# Designing an antibody for the FKBP-type domain of Legionella MIP

The FKBP-type PPIase domain of MIP, an outer membrane protein of Legionella pneumophila, poses a mixed chemical problem. A binder must fit a hydrophobic, aromatic pocket while accommodating the charges and exposed backbone around its rim.

Target sequence: SDTVTVEYTGRLIDGTVFDSTEKTGKPATFQVSQVIPGWTEALQLMPAGSTWEIYVPSGLAYGPRSVGGPIGPNETLIFKIHLISVKKSS

Starting antibody Fv: VH: EVQLVQSGAEVKKPGESLKISCKGSGYFSMMDHIGWVRQMPGKGLEWMGIIAIFFNYTRYSPSFQGQVTISADKSITTAYLQWSSLKASDTAMYYCARRTVFLGPGFVDLWGQGTLVTVSS VL: DIVMTQTPLSSPVTLGQPASISCRSSQSLYDSNFGDLLSWLQQRPGQPPRLLIYEASNRFSGVPDRFSGSGAGTDFTLKISRVEAEDVGVYYCMQDYEILSTFGGGTKVEIK

All structures and binding outcomes here are computed predictions rather than measurements. Binder residues carry VH or VL, and unprefixed residues belong to the target. Numbering is sequential along each chain. Each variant is made from, and compared with, the best design so far, called the template.

## Variant 1

Problem: What does VL F34W+I99V, in CDR-L1 and CDR-L3, do?

Solution: Predicted affinity hardly changes, so the template stays. VL W34 keeps the phenylalanine's contact with target I36 and also reaches Y62, while the shorter VL V99 still covers S66, V67 and G68. A lost hydrogen bond from VL N33 to the G59 backbone may offset the added packing.

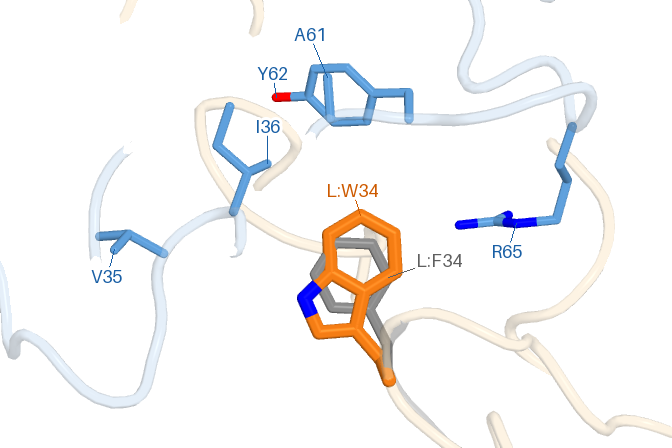
VL F34W near target I36 and Y62, with the old side chain gray, the new one orange and target residues blue. Here and below, any dashes link polar atoms that lie close in one sampled model; the text counts only contacts that most of the models share.

## Variant 2

Problem: How does VH H33L+F54E+Y57W, in CDR-H1 and CDR-H2, fare?

Solution: It is predicted to improve binding and becomes the template. VH W57 lies against G68 and G69 as tyrosine did, and adds a hydrogen bond to the G69 backbone. VH L33 gives up histidine's bond to the V67 backbone. VH E54 only grazes K23, where phenylalanine packed, although its charge may suit the lysine. No single substitution can be credited.

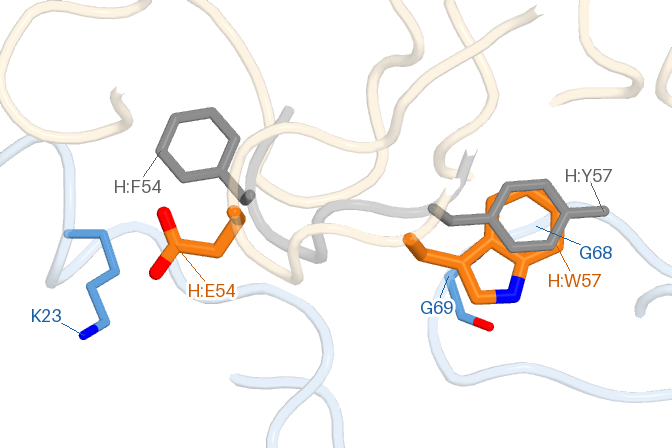
VH Y57W+F54E with target K23, G68 and G69.

## Variant 3

Problem: What follows from VH E54F+N56D+W57Y, all in CDR-H2?

Solution: Predicted affinity falls, and the template is retained. VH Y57 still meets both glycines but lacks the bond to G69. VH F54 loses touch with K23, and neither residue at VH 56 engages the target consistently. The missing bond or the relocated negative charge could be responsible.

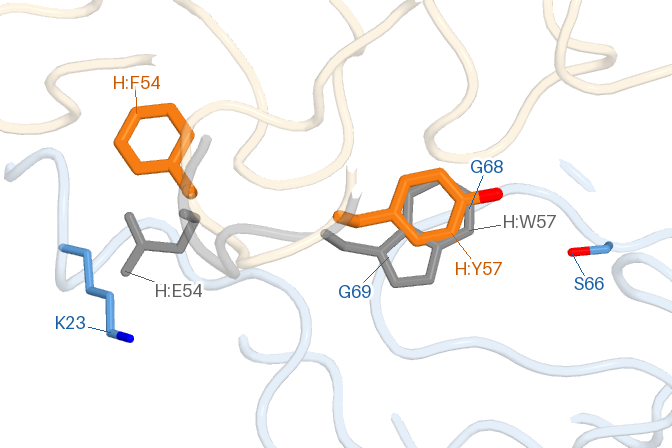
VH W57Y+E54F with target K23, S66, G68 and G69.

## Variant 4

Problem: What happens with VH W57Q+V101W and VL F34W, across CDR-H2, CDR-H3 and CDR-L1?

Solution: Binding is expected to stay about level, leaving the template unchanged. VH Q57 retains only packing against G69. VH W101 extends beyond valine's reach to F18 and D19, and VL W34 adds a bond to the Q34 backbone. Meanwhile VH F102 loses Y8 and D19, so gains and losses may cancel.

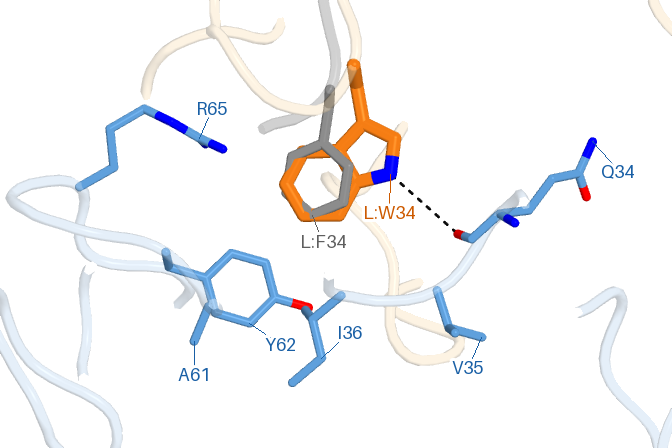
VL F34W with target Q34, I36 and Y62.

## Variant 5

Problem: How do VH Y27Q+M31H and VL N33Y, in each chain's first CDR, affect the complex?

Solution: They are predicted to destabilize it greatly and are discarded. VL Y33 bonds to the V35 backbone, replacing asparagine's bonds to G59 and A61, and the nearby salt bridge from VL D31 to R65 disappears. VH H31 trades methionine's hydrophobic contact with F18 for bonds to the V67 and G68 backbone. VH 27 shifts from T24 to K26. Disruption of the CDR-L1 polar network is one plausible cause.

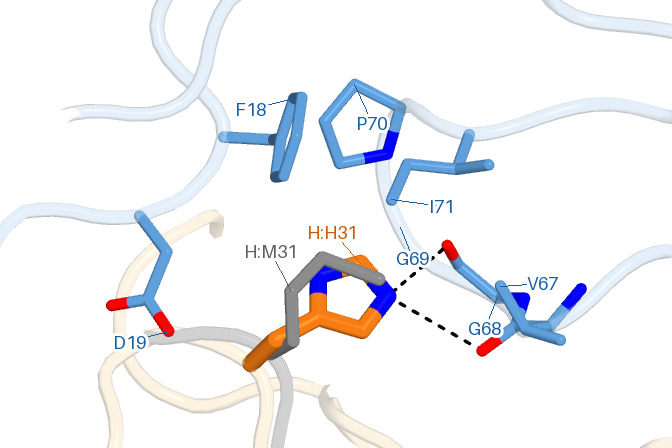
VH M31H with target F18, V67, G68 and I71.

## Variant 6

Problem: What is the effect of VH F102S in CDR-H3?

Solution: Predicted affinity rises, giving a new template. Phenylalanine contacted Y8, F18, D19, F30 and F79, whereas serine merely brushes F30. Elsewhere, VH M31 reaches D19 and the VH P105 backbone bonds to R65, though VH S29 loses its bond to D19. The contacts do not readily explain the gain; perhaps the ring crowded the pocket or strained the loop.

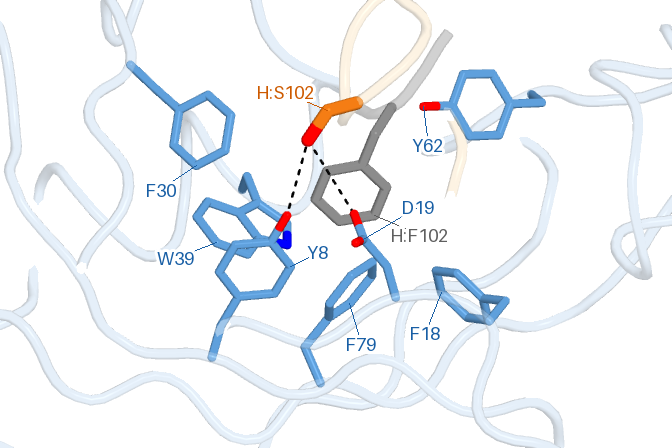
VH F102S with target Y8, F18, D19, F30 and F79.

## Variant 7

Problem: Where does VH S29H+F55L, in CDR-H1 and CDR-H2, lead?

Solution: The pair is expected to hurt binding and is dropped. Serine only skimmed D19, while VH H29 bonds to Y8 and meets F30. However, VH L55 keeps F18 but loses P70, and the template's salt bridge from VH E54 to K23 breaks. An aromatic ring may span F18 and P70 better than leucine does.

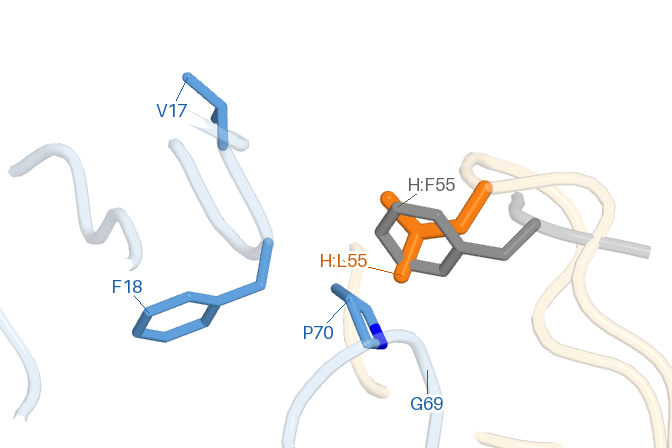
VH F55L with target F18 and P70.

## Variant 8

Problem: What comes of VH F28Q+G104Q, in CDR-H1 and CDR-H3?

Solution: It is predicted to impair binding, so the template stands. Direct contacts explain little: VH 28 still grazes T24, and the VH 104 backbone still bonds to Y62. Neighbouring VH P105 loses its bond to R65, hinting that glycine allows a loop shape that glutamine adopts less easily.

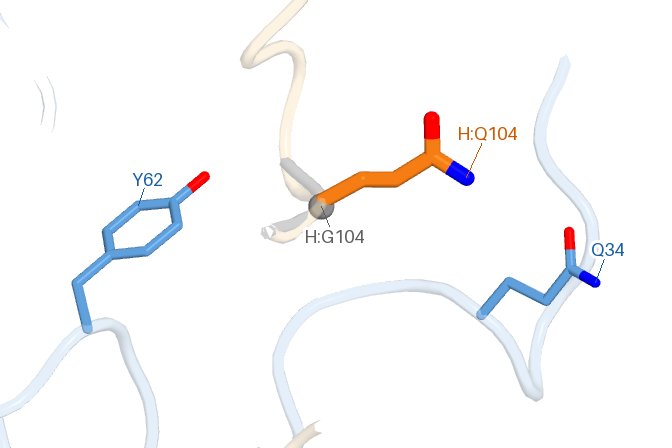
VH G104Q with target Q34 and Y62.

## Variant 9

Problem: What about VH M30W+S102Y, in CDR-H1 and CDR-H3, with the framework substitution VL Y54T?

Solution: Predicted affinity falls, and none is kept. VH W30 gains V17 but loses methionine's contact with S20 and backbone bond to D19. VH Y102 rests against F30 and bonds to the T29 backbone, while VL T54 forfeits tyrosine's bond to Q34. The salt bridge to K23 also goes. The two added rings may fit poorly, though neither is tested alone.

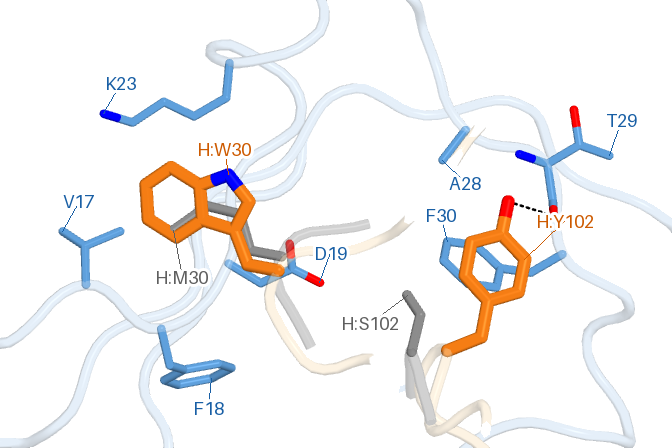
VH M30W+S102Y with target V17, F18, D19, T29 and F30.

## Variant 10

Problem: How does VH Y27Q in CDR-H1 perform with VL Y54S in the framework?

Solution: Modelled binding is about the same, and the template stays. VH Q27 keeps T24 and adds K26, while VL S54 lets go of Q34. Both tyrosines therefore seem replaceable, which points toward the other substitutions as the liabilities in variants 5 and 9.

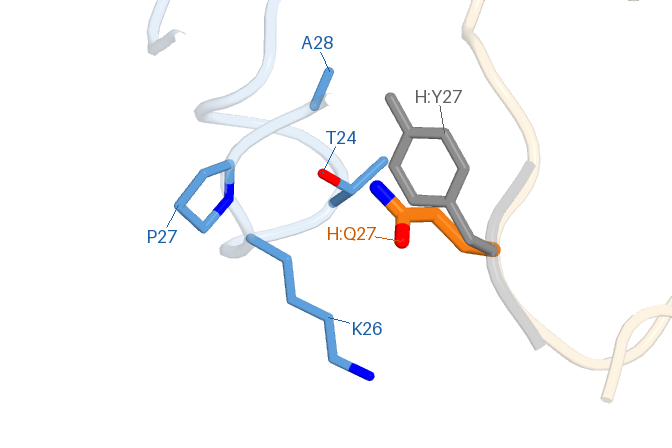
VH Y27Q with target T24 and K26.

## Variant 11

Problem: What results from VH E54F+W57Y in CDR-H2 with VL I99V in CDR-L3?

Solution: Predicted affinity holds steady, so nothing is carried forward. VH F54 replaces the salt bridge to K23 with packing, VH Y57 loses the G69 hydrogen bond, and VL V99 adds G68. Neither polar interaction looks essential here. This casts suspicion on VH N56D in variant 3, although the templates differ.

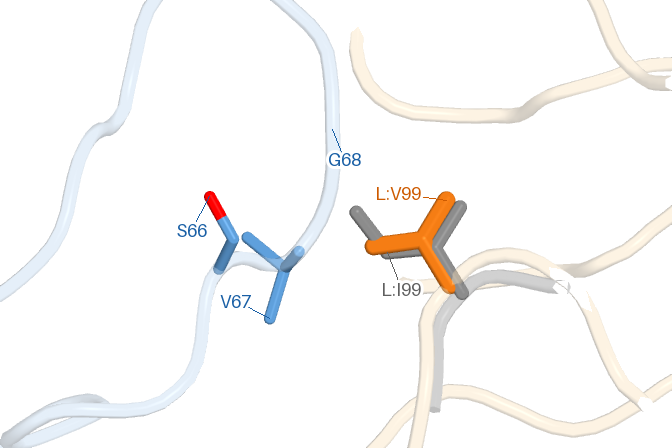
VL I99V with target S66, V67 and G68.

## Variant 12

Problem: How does the complex respond to VH L33F+L103Y, in CDR-H1 and CDR-H3?

Solution: The pair is predicted to destabilize it and is set aside. VH Y103 keeps leucine's pocket contacts, adds Y8 and F18, and bonds to D19. VH F33 swaps a faint touch on V67 for G68 and G69, while the K23 salt bridge is lost. Crowding, or the cost of burying a hydroxyl, may outweigh the extra contacts.

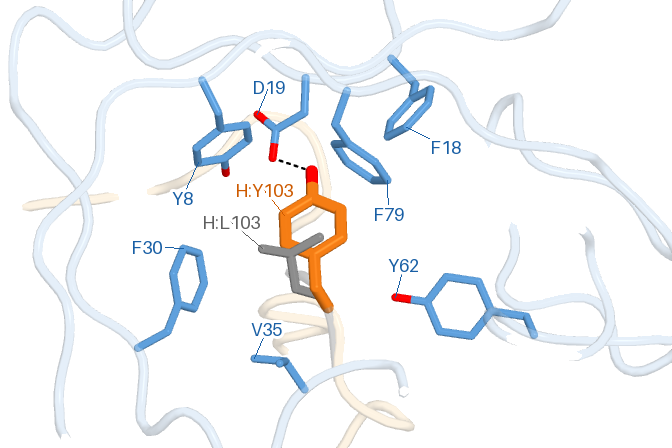
VH L103Y with target Y8, F18, D19, F30 and F79.

## Variant 13

Problem: What does VL Y97F+I99V do in CDR-L3?

Solution: It is expected to help binding slightly and becomes the template. VL F97 preserves both the packing and the backbone bond with R65, so the hydroxyl appears unnecessary. VL V99 keeps V67 but loses S66, and VL F34 gains V35. These shifts do not clearly explain the small benefit or assign it to either substitution.

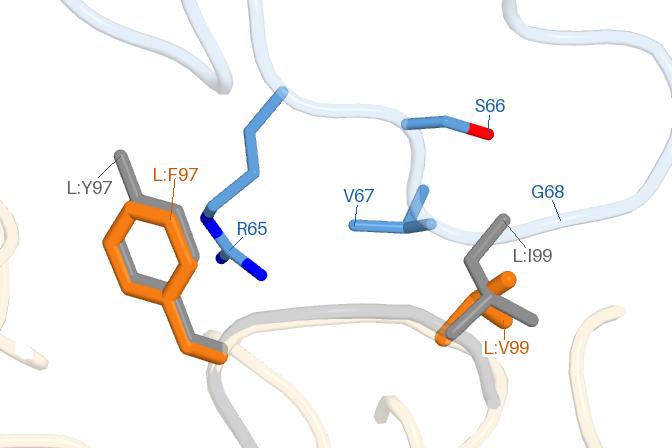
VL I99V+Y97F with target R65, S66, V67 and G68.

## Variant 14

Problem: What is the outcome of VL S32P in CDR-L1?

Solution: Predicted binding is essentially unchanged, and the template is retained. Neither serine nor proline makes lasting contact with the target, and the loop seems to tolerate the more rigid residue.

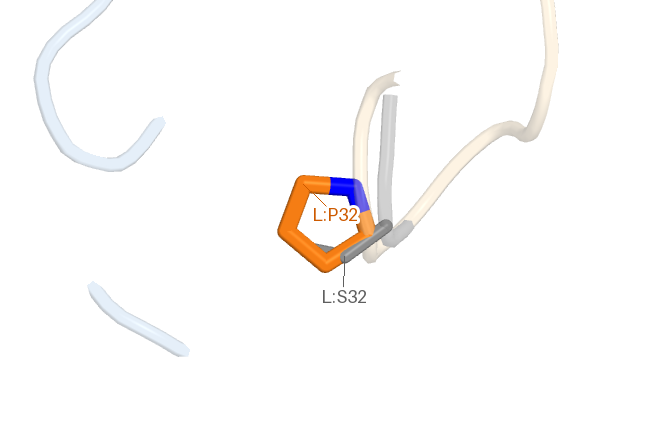
VL S32P, with no target residue near enough to be drawn.

## What the target wants

The best design is variant 13, which carries VH H33L+F54E+Y57W+F102S and VL Y97F+I99V. It is predicted to bind far better than the start, with a confidently modelled interface.

Final sequence: VH: EVQLVQSGAEVKKPGESLKISCKGSGYFSMMDLIGWVRQMPGKGLEWMGIIAIEFNWTRYSPSFQGQVTISADKSITTAYLQWSSLKASDTAMYYCARRTVSLGPGFVDLWGQGTLVTVSS VL: DIVMTQTPLSSPVTLGQPASISCRSSQSLYDSNFGDLLSWLQQRPGQPPRLLIYEASNRFSGVPDRFSGSGAGTDFTLKISRVEAEDVGVYYCMQDFEVLSTFGGGTKVEIK

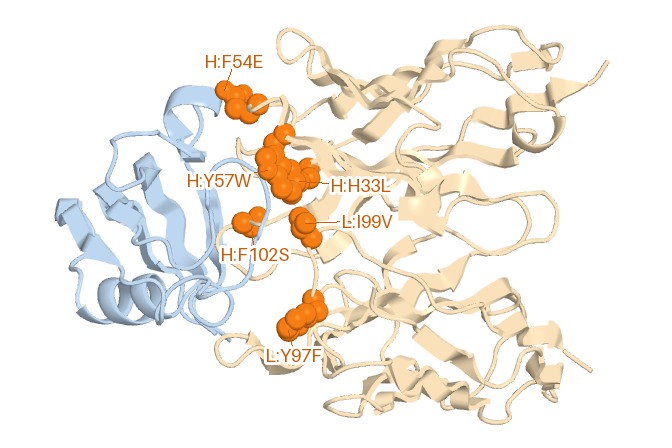
The final complex, with the target pale blue, the binder pale orange and side chains that differ from the start as orange spheres.

In the pocket, the predictions favor a medium-sized hydrophobic side chain between small neighbours. VH L103 sits among Y8, F30, V35, W39 and F79 and pairs its backbone with I36. It is flanked by VH G104, which bonds to Y62, and VH S102, the only substitution predicted to help when tested alone.

On the rim, they favor methionines at VH 30 and 31 against F18 and D19, and aromatic rings at VH 55 and 57 over the stretch from G68 to P70. Polar anchors come from VL D31, paired with R65, and VL N33, bonded to the G59 and A61 backbone. Nonpolar VL F34, VL F97 and VL V99 cover I36, R65 and V67 respectively. VH E54 complements K23 but appears replaceable.

The predictions argue against aromatic bulk at VH 102. More tentatively, because the substitutions came in groups, they disfavor enlarging VH 30, VH 103 or VH 104, or disturbing the CDR-L1 polar anchors. At this site, additional contacts do not reliably raise predicted affinity.